The target is a thermonuclease family protein from Brachyspira, or possibly one domain of it. Its binding site spans helices and neighboring loops, where aromatic and aliphatic side chains lie beside a short run of charged ones.

Target sequence: MDGDTISYNNNLYRFIGIDAPELEQVYGKEARDYVSNLIKNSDKVSMLVSSYDIFDRILCHVLIDDVPLAYYMIEEKLAKETVLKYGDNGFSEIASNIVYLSKFQGRRKFTDPARYRRENR

Starting nanobody: QVQLQESGGGLVQAGGSLRLSCAASGHTLGVFGMGWFRQAPGKEREFVGAIKQFSGSTSYADSVKDRFTISRDNAKNTVYLEMNNLKPEDTAVYYCAALGSTNGDLSLPSSYDYWGQGTQVTVSS

This is the structural model for those sequences.
């Protein structure tokens, strides 16, 4: 999977509030590996499910030891926030924190994943 | 908007141990990490170590690696510096600092937006 999706028990999960570099994009493998390591090395992983998208992916926040995965990804400059464009998905506090933390994120090391997807269809 | 207060400094014999505390208050959501620095008289402020806010990943200066440990108590908004096998060259004023963005190098003082007042550590031979 890539840095903003995981596969588990034949379900695809999409992390809400952020957009990570595509797997083929610069830093795409780094983002994927970071997510994998967070899950592998944690004591507790849980999910806050919002909905399903049109491709039957489960839209969720993942909590690593009770902290939203999005915060870790922002800390490492491995995700772009998407809350301002797409809303809070029903989790207003986490969304507000994603927006706040993203103000202090340094320069992103990868092209906007939405732009990358458009240019590489 | 973040205030930092160091404590736990003092006089200790070479080979001894000391634990410093840095209590953070104010708007701590915007803190991306905490660093420890030290400054001996007549010298520039030197990086000791740092801890990231969410991952808890730590890094250390080579001179203190394997002797010093940084840990965090999130419930108390407090970061600790545990110093073991202290040497006279560890004598300095120790400062904690808070990183207000993900910009910059954790080892550079210029990357940190908030600073404590410092606590004196003196290691006698």
């Amino acid at each position: 999977m890539d840095g903003d999706t995981i596969s588990y028990n034949n379900n695809l999960y999409r992390f809400i509030g952020i957009d990570a570099p595509e797997l083929e994009q610069v830093y795409g493998k780094e983002a994927r590996d970071y997510v994998s390591n967070l899950i592998k090395n944690s004591d507790k992983v849980s999910m806050l499910v919002s909905s399903y998208d049109i491709f039957d992916r489960i839209l969720c926040h993942v909590l690593i030891d009770d902290v939203p995965l999005a915060y870790y990804m922002i800390e490492e400059k491995l995700a772009k926030e998407t809350v301002l464009k797409y809303g809070d998905n029903g989790f207003s506090e986490i969304a507000s924190n994603i927006v706040y933390l993203s103000k202090f994120q340094g320069r992103r090391k990868f092209t906007d994943p939405a732009r990358y997807r458009r240019e590489n269809r | 908007q973040v205030q930092l207060q160091e404590s736990g400094g003092g006089l200790v014999q070479a080979g001894g141990s000391l634990r410093l505390s840095c209590a953070a208050s104010g708007h701590t959501l915007g803190v991306f990490g905490m660093g420890w620095f030290r400054q001996a008289p007549g010298k520039e402020r030197e990086f000791v170590g740092a801890i990231k806010q969410f991952s808890g990943s730590t890094s250390y200066a080579d001179s203190v690696k394997d002797r010093f440990t940084i840990s965090r108590d999130n419930a108390k908004n407090t970061v600790y510096l545990e110093m073991n096998n202290l040497k006279p060259e560890d004598t300095a004023v120790y400062y904690c600092a808070a990183l207000g963005s993900t910009n910059g190098d954790l080892s550079l003082p210029s990357s940190y937006d908030y600073w404590g007042q410092g606590t004196q550590v003196t290691v006698s031979s």

All structures and binding changes here come from computation, and none has been measured. Numbering runs sequentially along each chain, without an antibody scheme.

The nanobody starts with all three binding loops on the target. In CDR1, His27, Leu29 and Phe32 cover the target helix bearing Tyr100, Leu101 and Phe104. CDR2 gathers around the target's Glu75, while CDR3 reaches its Lys77, Phe104 and the loop beyond. Each mutant is made from the baseline, the best design so far, and compared with it.

Is binding better after F54Y? Yes, it is predicted to be better. This CDR2 ring still rests against the target's Tyr71, Tyr72 and Glu75, but trades Leu101 for Val67. Tyrosine keeps the aromatic surface and adds a polar tip, which may suit this partly polar patch. The mutant becomes the baseline.

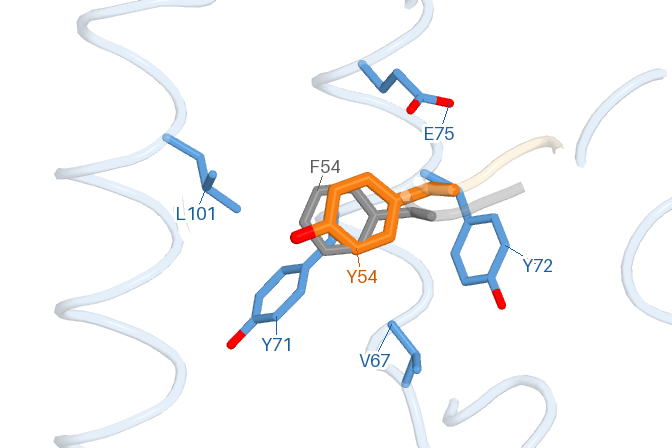
F54Y, with the old side chain in gray, the new one in orange, and target residues Val67, Tyr71, Tyr72, Glu75 and Leu101 in blue. In every panel, a dashed line is a polar contact in that particular model; the discussion ignores those that don't recur across predictions.

Should you prioritize L29P/N103Y when choosing binders to make? No, predicted binding falls sharply, and the nanobody has no reliable placement. Proline may spoil the fit Leu29 has against the target's Asn97, Tyr100 and Leu101, or tyrosine may crowd the target loop that CDR3's Asn103 only grazes.

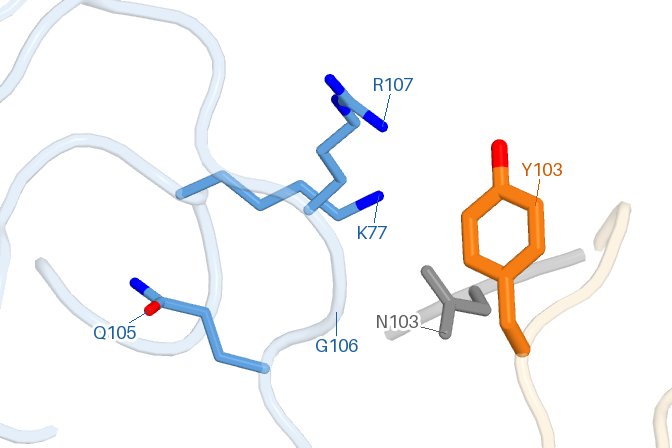
N103Y, overlaid on the baseline pose, near target Lys77, Gln105, Gly106 and Arg107.

What is the expected effect of F32L/T102I? It is expected to diminish binding greatly, with no convincing complex. In the baseline, the binder's Phe32 lies against the target's Glu75, Leu101 and Phe104, and its Thr102 hydrogen-bonds to the backbone of target Gln105. Losing either the ring or the hydroxyl could be responsible.

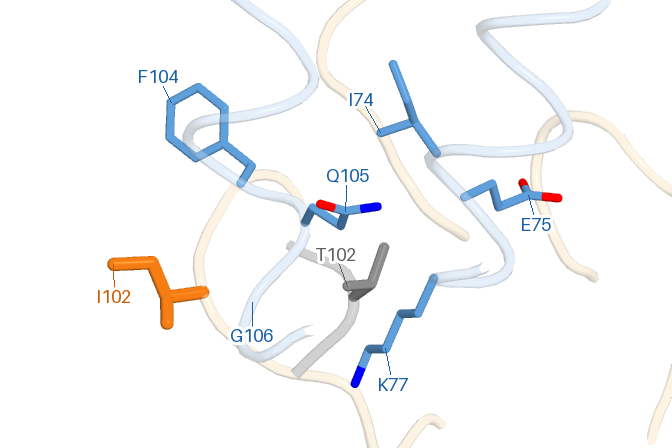
T102I, overlaid on the baseline pose, near target Glu75, Lys77, Phe104 and Gln105.

Does S55P/S101R make binding better, or not? It is predicted to be far worse, and the binding geometry becomes uncertain. The binder's Ser55 makes a backbone hydrogen bond to target Glu75, and proline has no amide hydrogen to donate. Arginine also adds bulk where CDR3's Ser101 meets target Phe104, so the cause is unresolved.

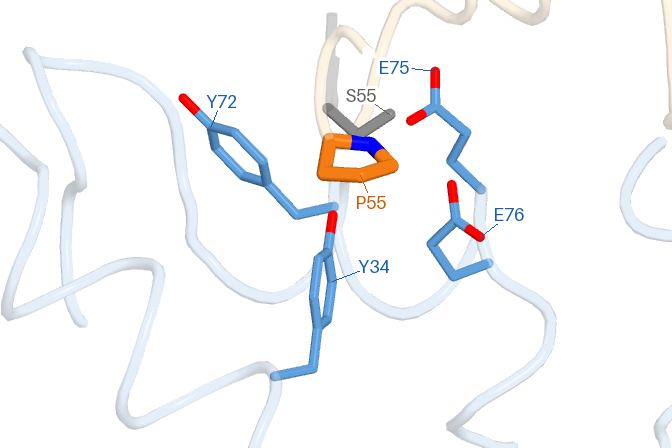
S55P, overlaid on the baseline pose, near target Tyr34, Tyr72, Glu75 and Glu76.

Does L29S/Y54D deserve priority? No, modelled binding drops steeply, with no dependable pose. Both edits remove nonpolar surface, from the binder's contacts around target Leu101 and Tyr71 respectively. Aspartate also brings a negative charge near the target's Glu75, which may repel it.

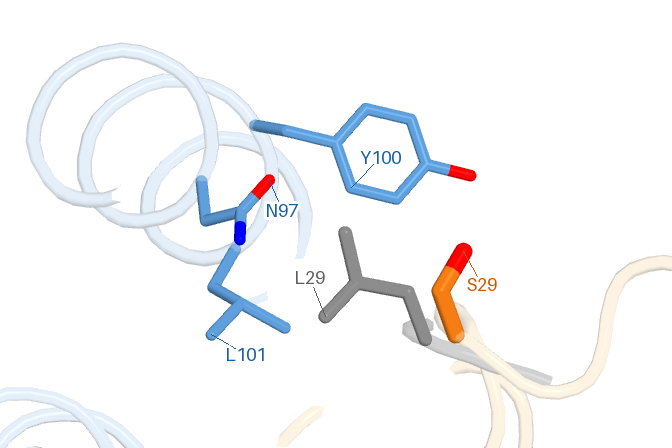
L29S, overlaid on the baseline pose, near target Asn97, Tyr100 and Leu101.

What should we expect from L29I/S101F? Much weaker predicted binding. Isoleucine branches closer to the backbone than leucine and may fit differently against the target's Tyr100 and Leu101, while phenylalanine needs far more room than serine beside target Phe104. Without a trustworthy complex, neither explanation can be singled out.

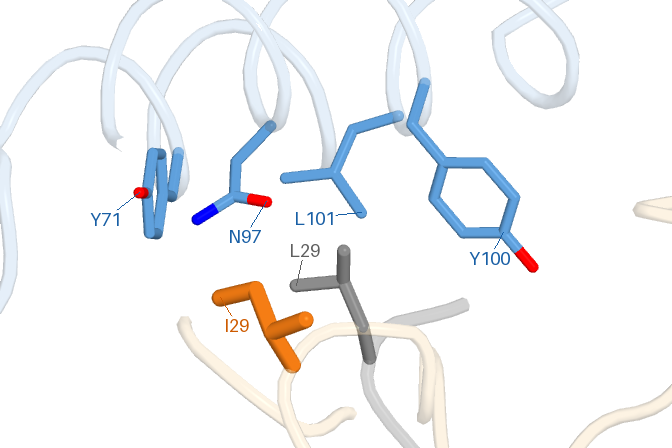
L29I beside target Tyr71, Asn97, Tyr100 and Leu101.

Is binding better with S55L/N103Q? No, it is computed to be much worse, and the nanobody's position is unclear. Leucine puts a larger, greasy group beside the target's charged Glu75, which seems a poor match. Glutamine lengthens a side chain that only brushes the loop around target Gly106, and could also contribute.

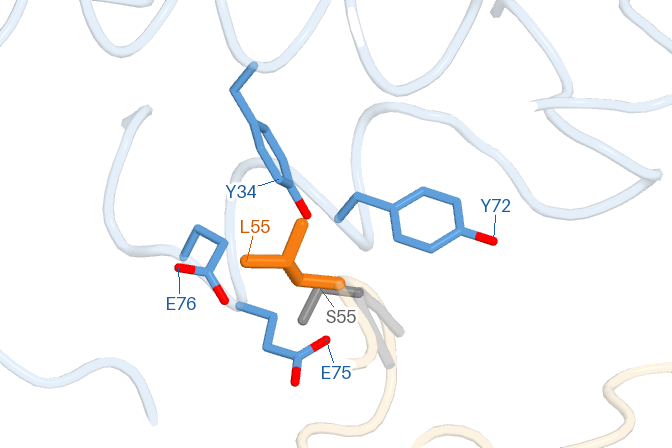
S55L beside target Tyr34, Tyr72, Glu75 and Glu76.

Should G100V/N103D move up the list of binders to make? There is no particular reason, as predicted binding is about the same. In CDR3, Val100 only skims target Phe104, as glycine does. Asp103 turns a faint contact into a salt bridge with the target's Lys77, packing against Gly106 and a hydrogen bond to the Arg107 backbone. The binder's His27 also settles against target Tyr100, but its Ser101 loses its packing with Phe104, perhaps offsetting the gains. The baseline still carries only F54Y.

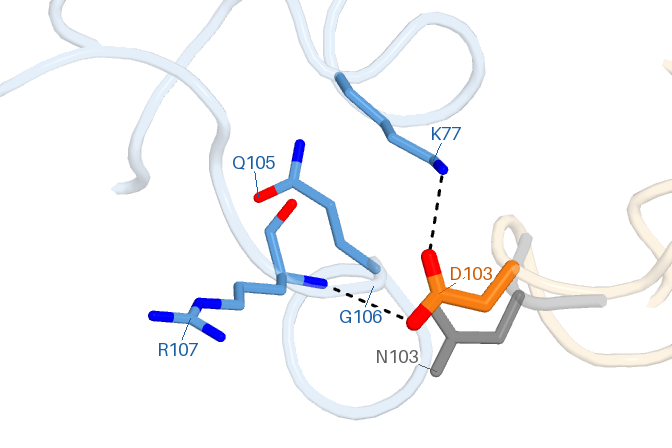
N103D beside target Lys77, Gln105, Gly106 and Arg107.

How is L29W/S55Y expected to affect binding? It is expected to weaken it severely, and no clear binding mode emerges. Large rings replace the binder's leucine at target Leu101 and its serine at target Glu75. Either spot may lack the room.

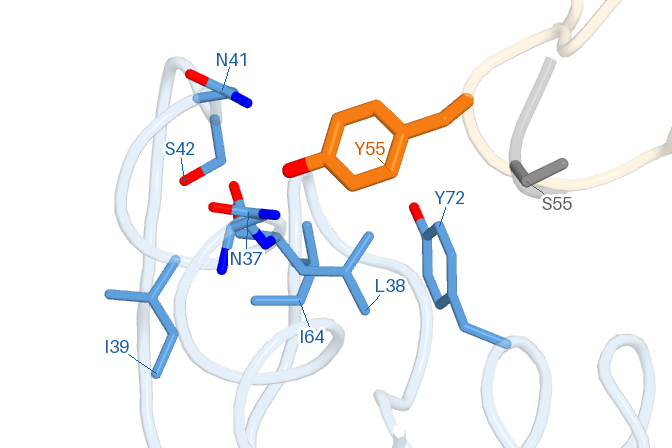
S55Y, overlaid on the baseline pose, near target Asn37, Leu38, Asn41 and Tyr72.

Does binding improve with G100R/N103D? Yes, the prediction is better. Where glycine offers almost nothing, the binder's Arg100 lies against target Phe104 and hydrogen-bonds to target Tyr100. Asp103 again pairs with the target's Lys77, while neighboring Thr102 exchanges hydrogen bonds to target Lys77 and Gln105 for one to Gly106. Only position 100 separates this mutant from G100V/N103D, so arginine makes the difference here, plausibly because it is long enough to reach the rings. Both edits join the baseline.

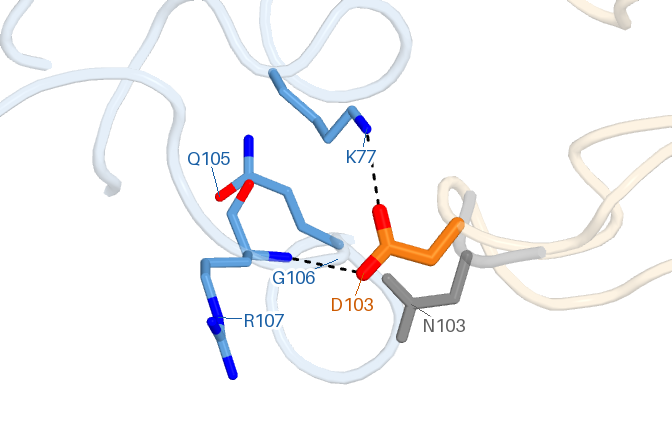
N103D with target Lys77, Gln105, Gly106 and Arg107.

Is S101Q/T102N worth prioritizing? Yes, predicted binding rises. The binder's Gln101 packs against target Phe104, which serine now scarcely reaches. Its Asn102 keeps the main-chain hydrogen bond with Phe104 and bonds to the backbone of target Glu75 and Gln105 instead of Gly106. Elsewhere, the binder's Ser55 gains a hydrogen bond to Glu75 and its His27 loses one to target Tyr100. Longer polar side chains seem to suit this stretch, though neither edit is tested alone. Both are carried forward.

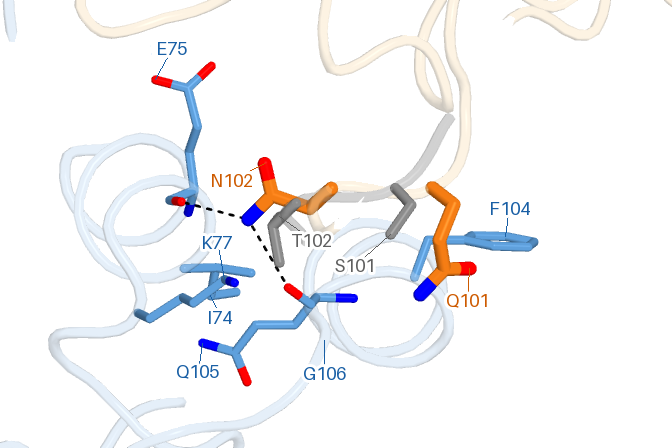
S101Q/T102N beside target Ile74, Glu75, Lys77, Phe104, Gln105 and Gly106.

What is the likely effect of R100Y? A large loss of predicted binding. Arginine rests against target Phe104, whereas the new tyrosine only grazes the target's Tyr100 and Phe104. The binder's Asn102 also loses packing with target Glu75, despite gaining a backbone hydrogen bond to Lys77. A rigid ring apparently cannot follow the path of the flexible arginine.

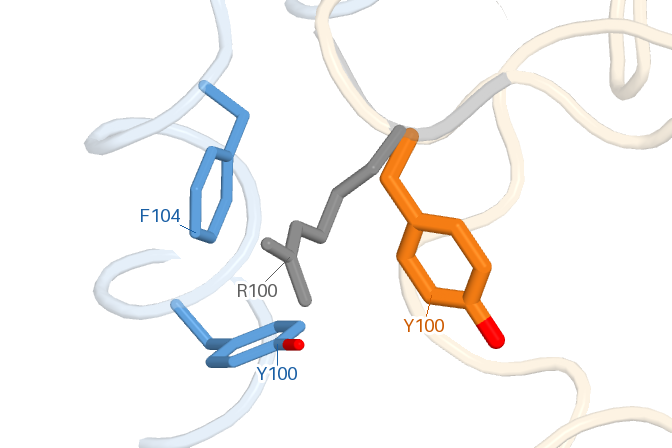
R100Y beside target Tyr100 and Phe104.

Is binding better after L29V/L106R, or not? Better, by prediction. The smaller Val29 keeps the target's Asn97 but leaves Tyr100 and Leu101 for Tyr71, and the binder's Phe32 extends its contacts to target Ile74 and Gln105. This suggests that CDR1 settles more snugly. Arg106 in CDR3, like the leucine it replaces, makes no lasting contact, although an indirect contribution is possible. Both edits enter the baseline.

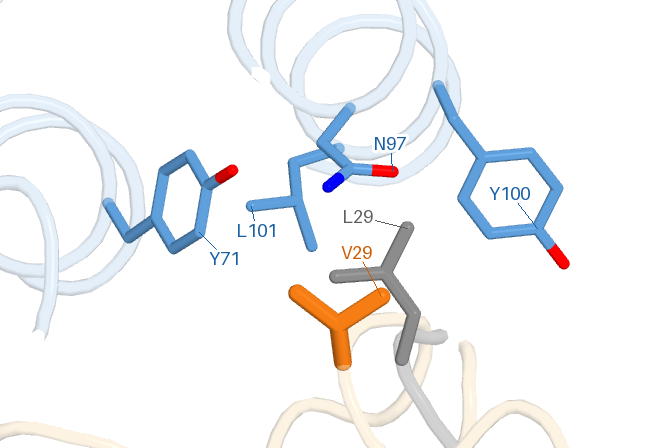
L29V beside target Tyr71, Asn97, Tyr100 and Leu101.

Should you put K52Q/D103N ahead of the baseline? No, modelled binding falls. In CDR2, Gln52 hydrogen-bonds to the target's Glu75 and Glu76 but lacks lysine's salt bridge to Glu76. In CDR3, Asn103 still touches target Gly106 but gives up the Lys77 salt bridge and the Arg107 hydrogen bond. The binder's Ser55 loses hydrogen bonds too. Neutral amides seem an incomplete substitute for these charges, at least when both go together.

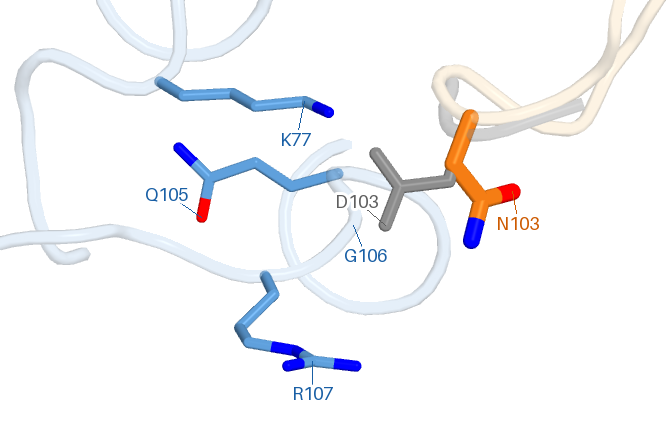
D103N beside target Lys77, Gln105, Gly106 and Arg107.

What is H27N/D103K expected to do? It is expected to diminish binding. The binder's Asn27 hardly reaches target Tyr100, against which histidine packs, and its Lys103 keeps none of aspartate's contacts. Repulsion from the target's Lys77 and Arg107 is plausible, but the lost histidine ring may matter as well.

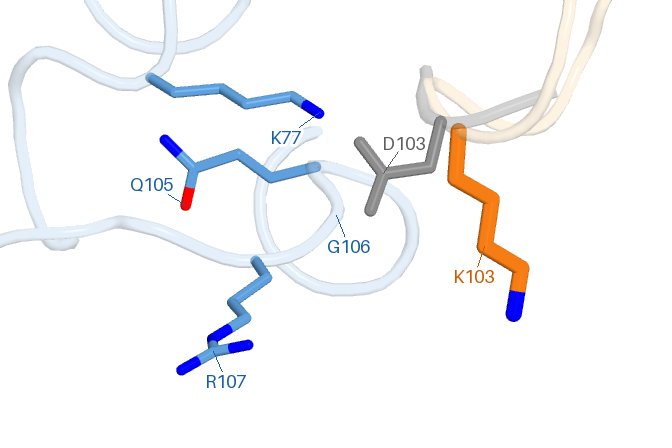
D103K beside target Lys77, Gln105, Gly106 and Arg107.

Does Y54N/S55Y bind better? No, it is predicted to be far worse, with no settled pose. The binder loses the ring that covers the target's Val67, Tyr71 and Tyr72, along with the small serine that hydrogen-bonds to Glu75 and Glu76. Moving the tyrosine one place along apparently cannot restore that arrangement.

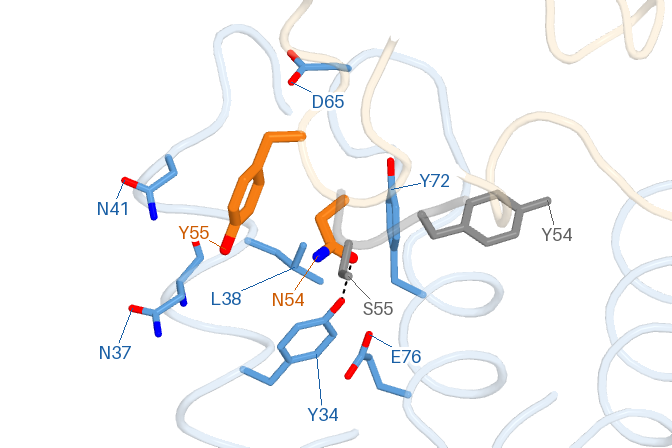
Y54N/S55Y beside target Tyr34, Asn37, Leu38, Tyr72 and Glu76.

Is F32D one to prioritize? No, predicted binding plunges, and the complex cannot be modelled reliably. The binder's Phe32 nestles among the target's Ile74, Glu75, Leu101, Phe104 and Gln105. Aspartate probably leaves a gap there while placing a charge in largely nonpolar surroundings, next to another acid.

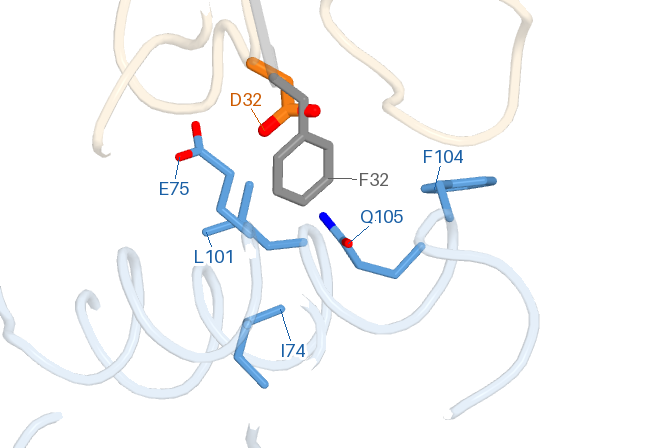
F32D among target Ile74, Glu75, Leu101, Phe104 and Gln105.

What effect should F32I have? It is expected to weaken binding greatly, again with no reliable placement. Isoleucine is hydrophobic, so greasiness alone seems insufficient. The space around the target's Ile74, Leu101 and Phe104 probably calls for the reach and flat shape of phenylalanine.

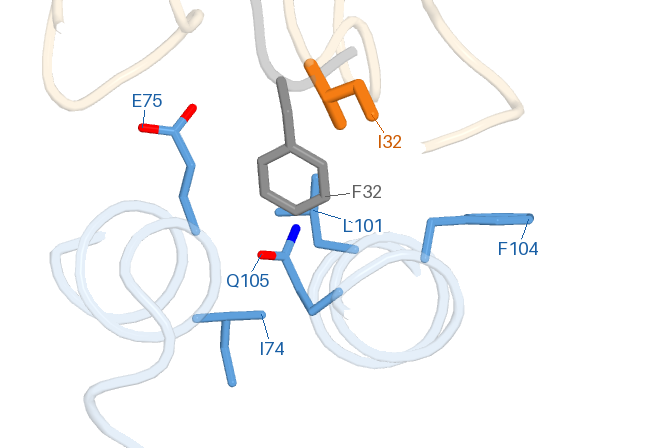
F32I among target Ile74, Glu75, Leu101, Phe104 and Gln105.

The best design overall carries L29V/F54Y/G100R/S101Q/T102N/N103D/L106R. It is predicted to bind far better than the starting nanobody, with a confidently modelled interface.

Final sequence: QVQLQESGGGLVQAGGSLRLSCAASGHTVGVFGMGWFRQAPGKEREFVGAIKQYSGSTSYADSVKDRFTISRDNAKNTVYLEMNNLKPEDTAVYYCAALRQNDGDRSLPSSYDYWGQGTQVTVSS

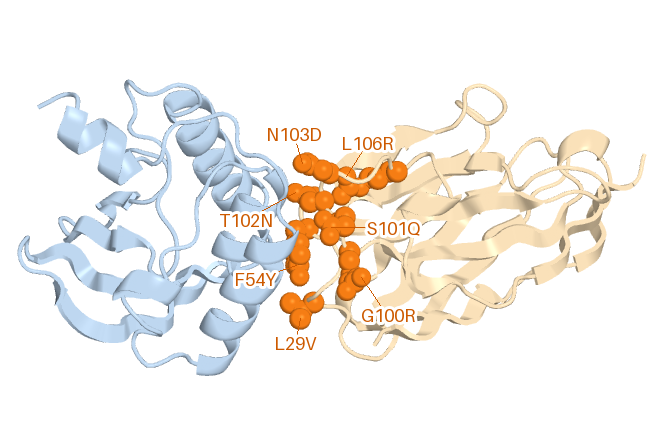
The final complex, with the target in pale blue, the binder in pale orange and side chains changed from the start as orange spheres.

For this target, the predictions favor a binder with aromatic anchors: Phe32 between the target's Ile74, Leu101 and Phe104, and Tyr54 against its Tyr71 and Tyr72. Beside them, a compact nonpolar Val29 fits well, and His27 covers target Tyr100. In CDR3, they favor long, flexible Arg100 and Gln101 over target Phe104, with Asn102 hydrogen-bonding to the target's backbone. At the charged patch, they favor binder Lys52 opposite Glu76, binder Asp103 opposite Lys77, and a small, polar Ser55 beside target Glu75.

The clearest things to avoid, each seen in a single edit, are aspartate or isoleucine at binder position 32 and tyrosine at 100. Paired edits give less certain warnings against bulk or proline at 55, losing the ring at 54, and neutralizing or reversing the charges that form the salt bridges.